# Mutating a minibinder against a Citrus S-protein homolog

The target was an S-protein homolog from Citrus, possibly a single domain of it.

Target sequence: MSPLKIFTLLIFLANTAVSVSHGFEVSISNNLGVNTKLTVHCKNNAEDLGSHVLENDGEFKWDFSIGTGTPVNYYCDLASGSIGGQFNLFDENRDVARCGGQTCFWRVLGDGIYLFIKANNDYEKQFHW

Starting binder sequence: MDEFERAFLDPDLSDEELERVFAAAKAAYPGLGPDDPEARRRYNFNYHLYMVRKQELEARRAQ

Every structure and binding effect described here was predicted by computation rather than measured.

## Trial 1: Asn44Ala + His48Gln + Glu58Leu

Predicted affinity was lower with Asn44Ala + His48Gln + Glu58Leu than for the parent sequence, our running best. All three sat on the binder's third helix. Asn44 had hydrogen-bonded to target Arg107 and Asp122, His48 had packed against target Phe105 and Phe116, and Glu58 had formed a salt bridge with target Lys61. The replacements gave up a polar group, a ring and a charge, and no reliable pose emerged. We could not tell which loss mattered most.

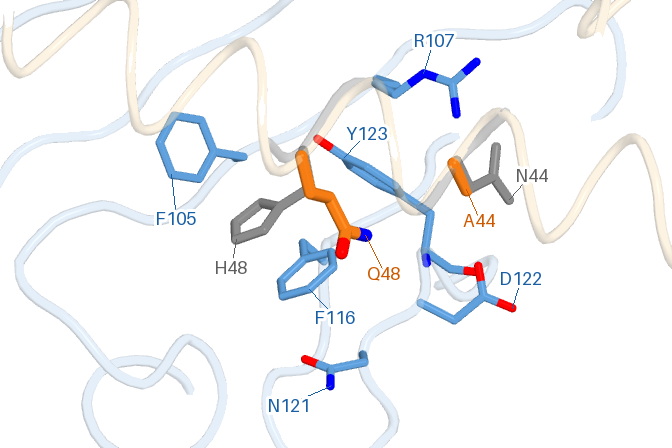
Asn44Ala and His48Gln overlaid on the parent pose near target Phe105, Arg107, Phe116 and Asp122, with old side chains gray, new ones orange and target residues blue. Here and below, any dashes link polar atoms that lie close in one sampled model; the text goes by what most predictions agree on, which may be fewer bonds.

## Trial 2: Arg40Lys + Tyr43Phe + Phe45Tyr

Arg40Lys + Tyr43Phe + Phe45Tyr was predicted to bind far better and became the parent sequence. Yet the contacts on helix 3 hardly explained it. Lys40 only grazed target Tyr114, to which arginine had hydrogen-bonded, and Phe43 lay more loosely against target Arg107. Tyr45 packed on target Asn121, as phenylalanine had. Its hydroxyl might have suited that polar neighbour, but no mutation was tested alone.

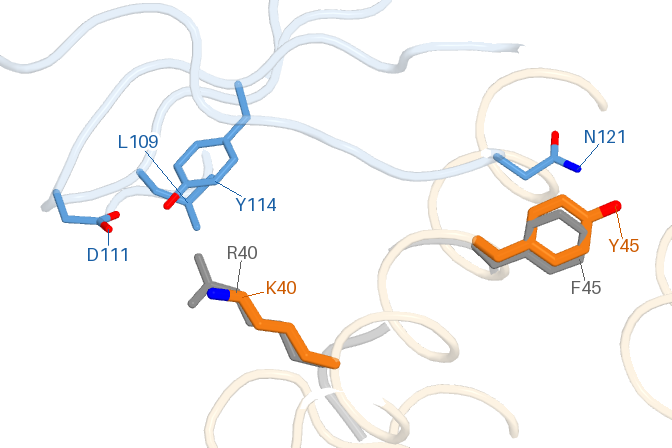
Phe45Tyr and Arg40Lys with target Tyr114 and Asn121.

## Trial 3: Leu32Phe + Arg42Ala + His48Tyr

With Leu32Phe + Arg42Ala + His48Tyr, predicted affinity was far lower. Neither the binder's loop residue Leu32 nor Arg42 on helix 3 had touched the target consistently. Only His48 had, at Phe105 and Phe116, which made the larger tyrosine a suspect. The variant, however, could not be placed with confidence.

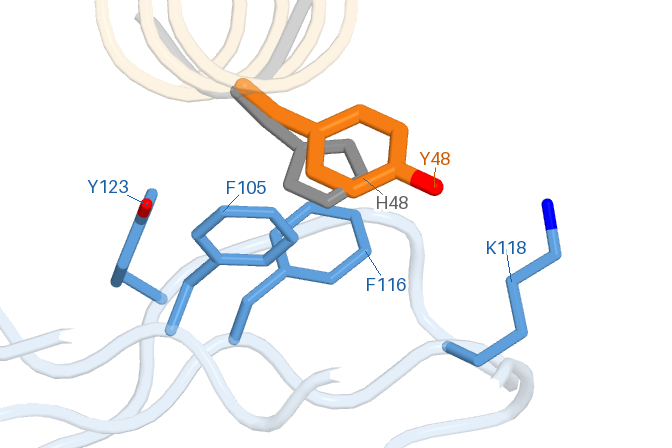
His48Tyr overlaid on the parent pose beside target Phe105 and Phe116.

## Trial 4: Arg20Asn + Tyr45Asn + His48Gln

Arg20Asn + Tyr45Asn + His48Gln was predicted to bind far worse, with no dependable pose. Binder Arg20, on helix 2, had made no lasting target contact. The other mutations removed the rings that had rested on target Asn121, Phe105 and Phe116. Flexible amides may have covered those surfaces poorly.

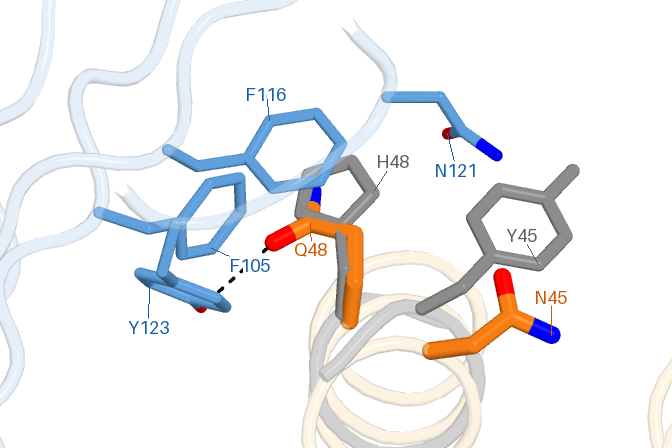
His48Gln and Tyr45Asn near target Phe105, Phe116 and Asn121.

## Trial 5: Arg41Leu + Met51Arg + Lys54Phe

Predicted affinity fell sharply for Arg41Leu + Met51Arg + Lys54Phe. On helix 3, Arg41 and Lys54 had formed salt bridges with target Asp122 and Glu59, respectively, while Met51 had packed against target Glu59 and Phe105. The variant stripped the charge from those bridges and put one on a hydrophobic packing residue. Either could have hurt, and the pose was too uncertain to say.

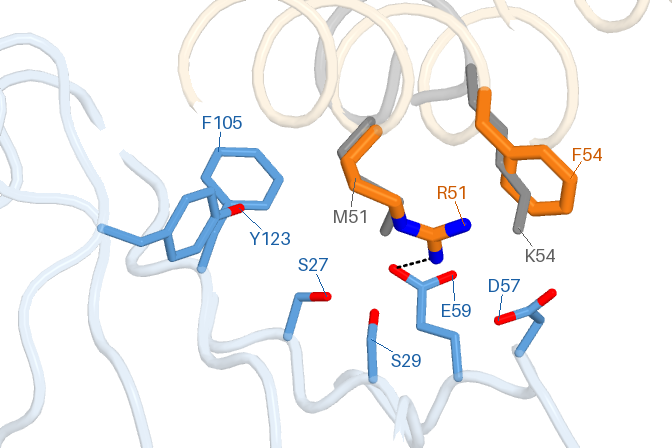
Met51Arg and Lys54Phe near target Glu59 and Phe105.

## Trial 6: His48Tyr

His48Tyr on its own was predicted to bind far worse. Here we had an isolated change, and it sufficed to lose a credible pose. Histidine's compact ring had fitted against target Phe105 and Phe116. Tyrosine is aromatic too, so the site seemed to be selective about size or shape.

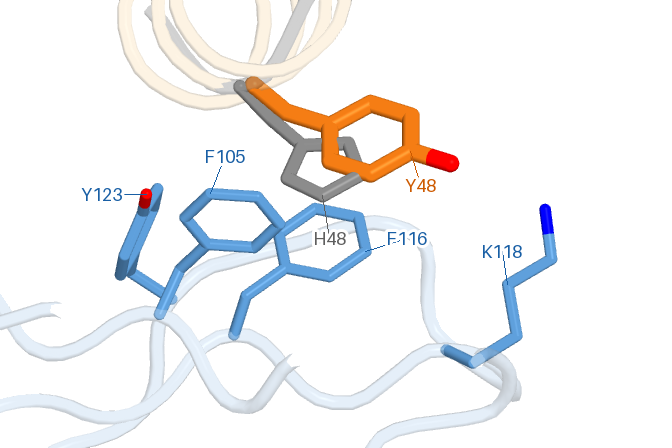
His48Tyr superimposed on the parent pose, with target Phe105, Phe116, Lys118 and Tyr123.

## Trial 7: Leu32Phe

Leu32Phe alone also gave a far lower predicted affinity and no trustworthy pose. This binder loop residue had no persistent target contact, so the interface offered no explanation. Perhaps the bulkier ring disturbed the loop leading into helix 3.

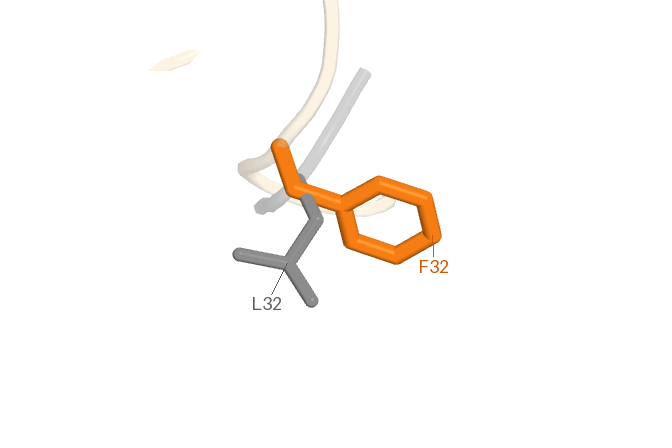
Leu32Phe, with no target residue near enough to draw.

## Trial 8: Ala25Phe

Predicted affinity was higher with Ala25Phe, which joined the parent sequence. Position 25, on the binder's helix 2, made no steady target contact before or after. The changes came elsewhere: binder Phe22 now packed on target Asp57, and binder Lys26 formed a salt bridge with it. Meanwhile, binder Arg41 lost its bonds to target Asp122 and the Asn120 backbone. The added bulk may have shifted helix 2 toward the target.

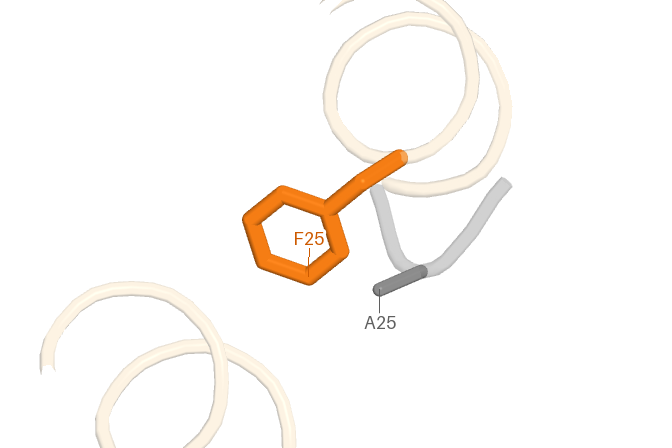
Ala25Phe, with no target residue within drawing range.

## Trial 9: Phe43Val + Asn44His + Glu58Arg

Phe43Val + Asn44His + Glu58Arg was predicted to bind far worse. Val43 no longer reached target Arg107. His44 kept a hydrogen bond to Arg107 and packed on target Tyr114 and Tyr123, but lost asparagine's bond to Asp122. Arg58 gained a salt bridge with target Glu25 while pressing against the like-charged Lys61. Binder Arg41 even recovered its contacts. The broken link from position 44 to Asp122 was one plausible cost among several.

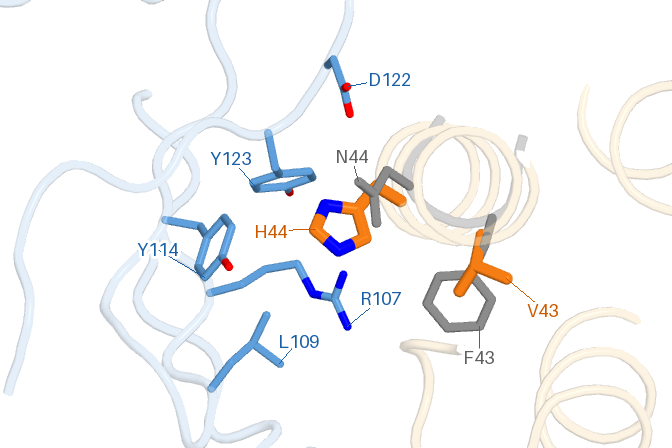
Asn44His and Phe43Val with target Arg107, Tyr114, Asp122 and Tyr123.

## Trial 10: Tyr47Phe + Gln55Asp

Tyr47Phe + Gln55Asp left predicted affinity about the same, and the parent sequence stayed. On helix 3, Phe47 lost tyrosine's hydrogen bond to target Asn31, but still packed on Asn31 and Arg107 and added Ser29 and Tyr123. Asp55 traded glutamine's hydrogen bonds to target Glu25 and Thr103 for a salt bridge with Lys61, while sitting near Glu25's like charge. Gains and losses may have cancelled.

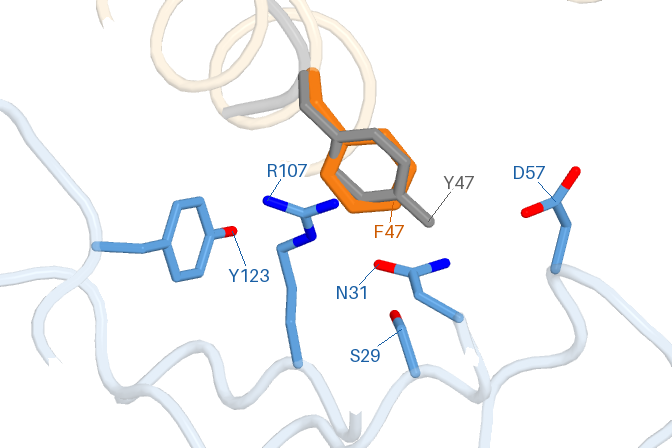
Tyr47Phe among target Ser29, Asn31, Arg107 and Tyr123.

## Trial 11: Tyr47Val + Glu58Asp

For Tyr47Val + Glu58Asp, predicted affinity was far lower. Asp58 kept glutamate's salt bridge with target Lys61 and its proximity to Glu59. Val47, however, retained only the packing on target Arg107 and lost Asn31, while binder Phe22 came away from target Asp57. Since phenylalanine had been tolerated, position 47 probably needed a broad ring more than a hydroxyl.

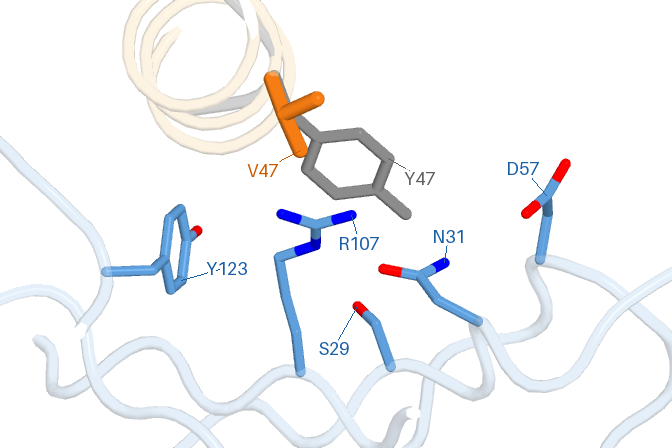
Tyr47Val with target Asn31, Asp57 and Arg107.

## Trial 12: Phe22Gln + Arg41Met + His48Met

Phe22Gln + Arg41Met + His48Met was predicted to bind far worse and yielded no convincing pose. In this parent, Phe22 had packed on target Asp57, Arg41 had only brushed target Asp122, and His48 had lain against target Phe105 and Phe116. Methionine's flexible chain may have been a poor substitute for histidine's flat ring, though the other mutations could have contributed.

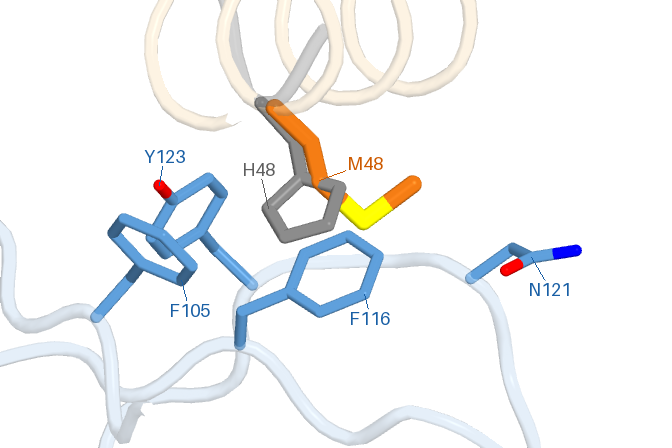
His48Met overlaid on the parent pose near target Phe105 and Phe116.

## Trial 13: Phe43Leu + Glu58Leu

Predicted affinity was lower with Phe43Leu + Glu58Leu. Leu43 lost the ring's light contact with target Arg107. Leu58 escaped the repulsion from target Glu59, but gave up the salt bridge with Lys61 and scarcely met that residue. A greasy side chain may have been ill suited to these charged surroundings, or the ring at 43 may have been missed.

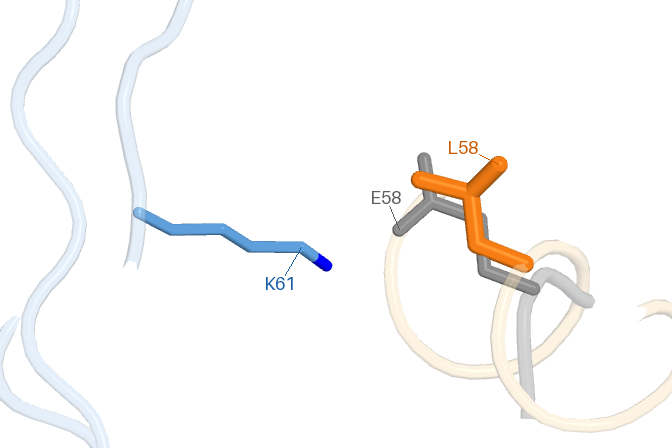
Glu58Leu beside target Lys61.

## Trial 14: Leu32Phe

Leu32Phe, now in the parent carrying Phe25, was again predicted to bind far worse. This time leucine had packed against target Leu109, and phenylalanine lost that contact. Binder Arg41 regained its bonds to target Asn120 and Asp122 without rescuing the variant. Because the mutation had also hurt when leucine made no steady contact, an effect on the binder's loop remained the more consistent inference.

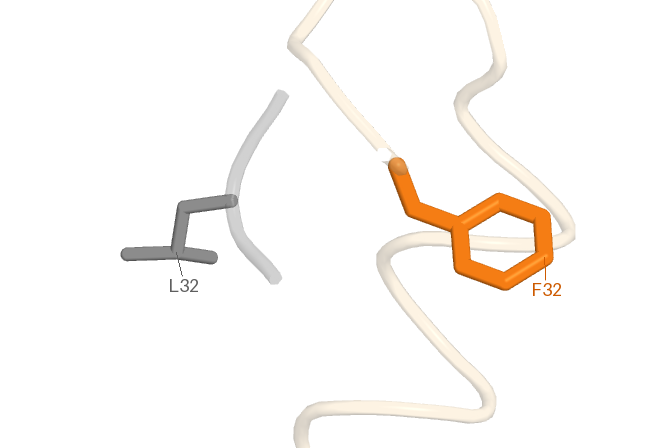
Leu32Phe with the old binder overlaid on the new pose and no target residue close enough to draw.

## Trial 15: Asn44Tyr + Gln55His + Glu58Asn

Asn44Tyr + Gln55His + Glu58Asn lowered predicted affinity greatly and left the pose unresolved. It replaced the amides that had hydrogen-bonded to target Arg107 and Asp122, and to Glu25 and Thr103, and removed the charge paired with Lys61. Positions 55 and 58 had varied in other trials, but only Asn44 had never been replaced without a predicted loss, so it was a reasonable suspect, though never isolated.

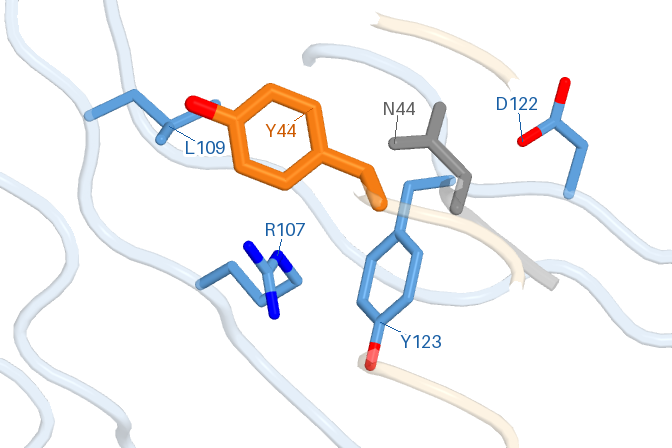
Asn44Tyr near target Arg107, Asp122 and Tyr123.

## Trial 16: His48Tyr

In the current parent, His48Tyr was once more predicted to bind far worse. The binder adopted a different pose, with Tyr48 leaving target Phe105 and Phe116 for Val96, Ala97, Gly100, Gly101 and Lys118. That move suggested that the original site could not accommodate the larger ring.

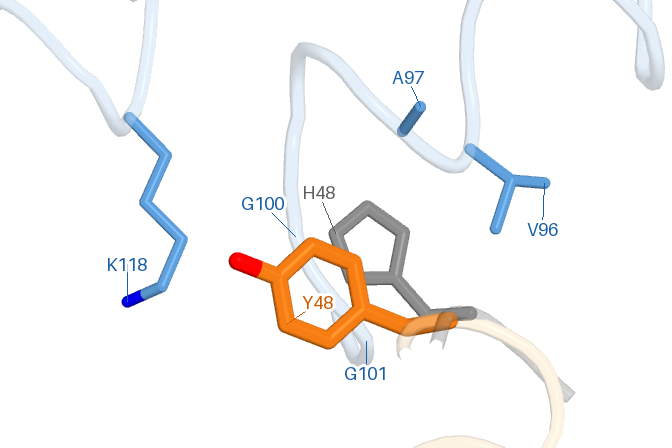
His48Tyr with the old binder overlaid on the new pose, near target Val96, Ala97, Gly100, Gly101 and Lys118.

## Trial 17: Lys26Glu + Glu58Asp

Predicted affinity was essentially unchanged by Lys26Glu + Glu58Asp, which was not carried forward. Binder Glu26 turned a salt bridge with target Asp57 into a like-charge encounter, while Asp58 preserved glutamate's contacts. The bridge therefore seemed to contribute little. Tolerance of Asp58 here also pointed to Tyr47Val as the likelier cause of the drop in trial 11.

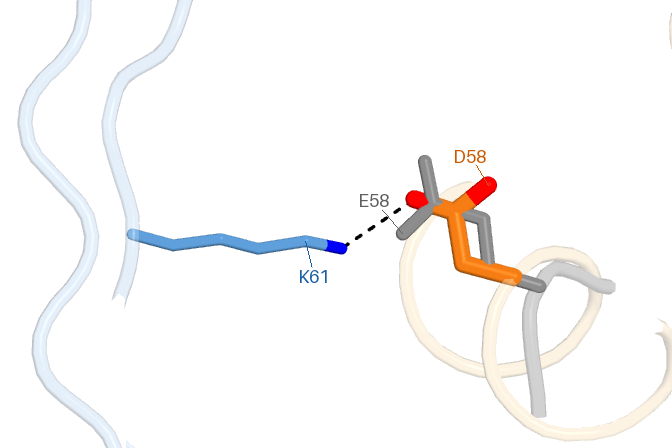
Glu58Asp beside target Lys61.

## Trial 18: Phe43Tyr + Glu58Lys

Phe43Tyr + Glu58Lys was predicted to bind better and became the parent sequence. Tyr43, the starting residue restored, touched target Arg107 as lightly as phenylalanine had. Lys58 gave up the salt bridge with target Lys61 but ended the repulsion from Glu59. That relief may have helped, although variants with arginine, leucine or asparagine here had fared worse. Binder Arg41 also regained its bonds to target Asn120 and Asp122, as it had in some poorer variants. The contacts did not single out a cause.

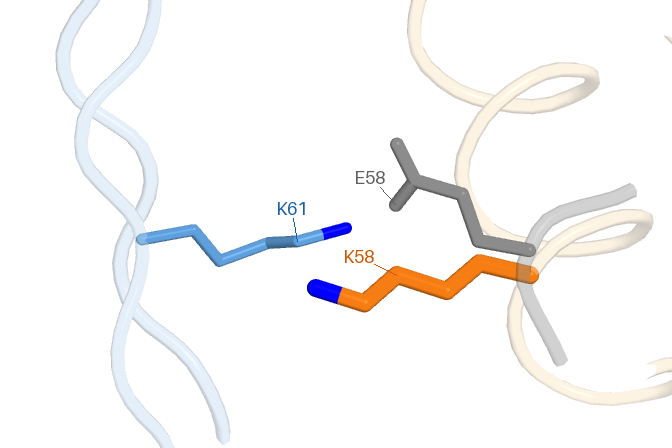
Glu58Lys beside target Lys61.

## What the predictions favored

The best design carried Ala25Phe + Arg40Lys + Phe45Tyr + Glu58Lys. It was predicted to bind far better than the start, with a confidently modelled interface.

Final binder sequence: MDEFERAFLDPDLSDEELERVFAAFKAAYPGLGPDDPEAKRRYNYNYHLYMVRKQELKARRAQ

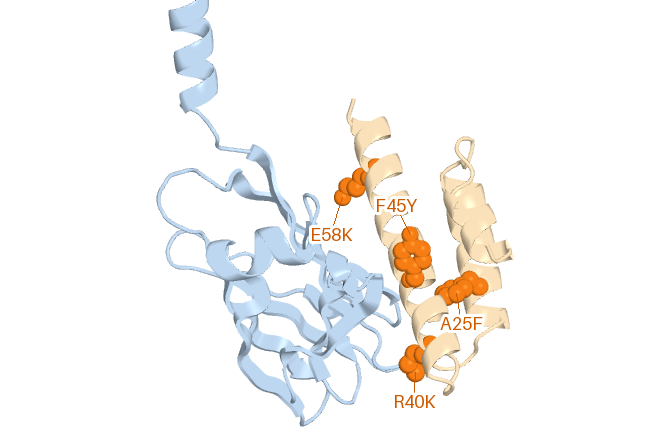
The final complex, with the target pale blue, the binder pale orange and side chains that differ from the start as orange spheres.

The predictions favored a binder that laid helix 3 across the target's strands. At its centre, they preferred compact His48 against target Phe105 and Phe116, the small amide of Asn44 linking target Arg107 and Asp122, and an aromatic ring at 47 over target Asn31 and Arg107. Hydrophobic Met51 and Val52 covered target Phe105, and Tyr45 rested on target Asn121.

Around that centre, binder Arg41 and Lys54 paired with target Asp122 and Glu59, and binder Gln55 hydrogen-bonded to target Glu25 and Thr103. Phenylalanine at 25 was favored, apparently for bringing helix 2 against target Asp57. Binder positions 26, 55 and 58 tolerated changes of charge in some combinations.

The clearest things to avoid were tyrosine at binder position 48 and phenylalanine at 32, each predicted to weaken binding greatly on its own. On evidence from combined mutations, the predictions also disfavored other replacements of His48 or Asn44, and giving up the ring at 43, 45 or 47.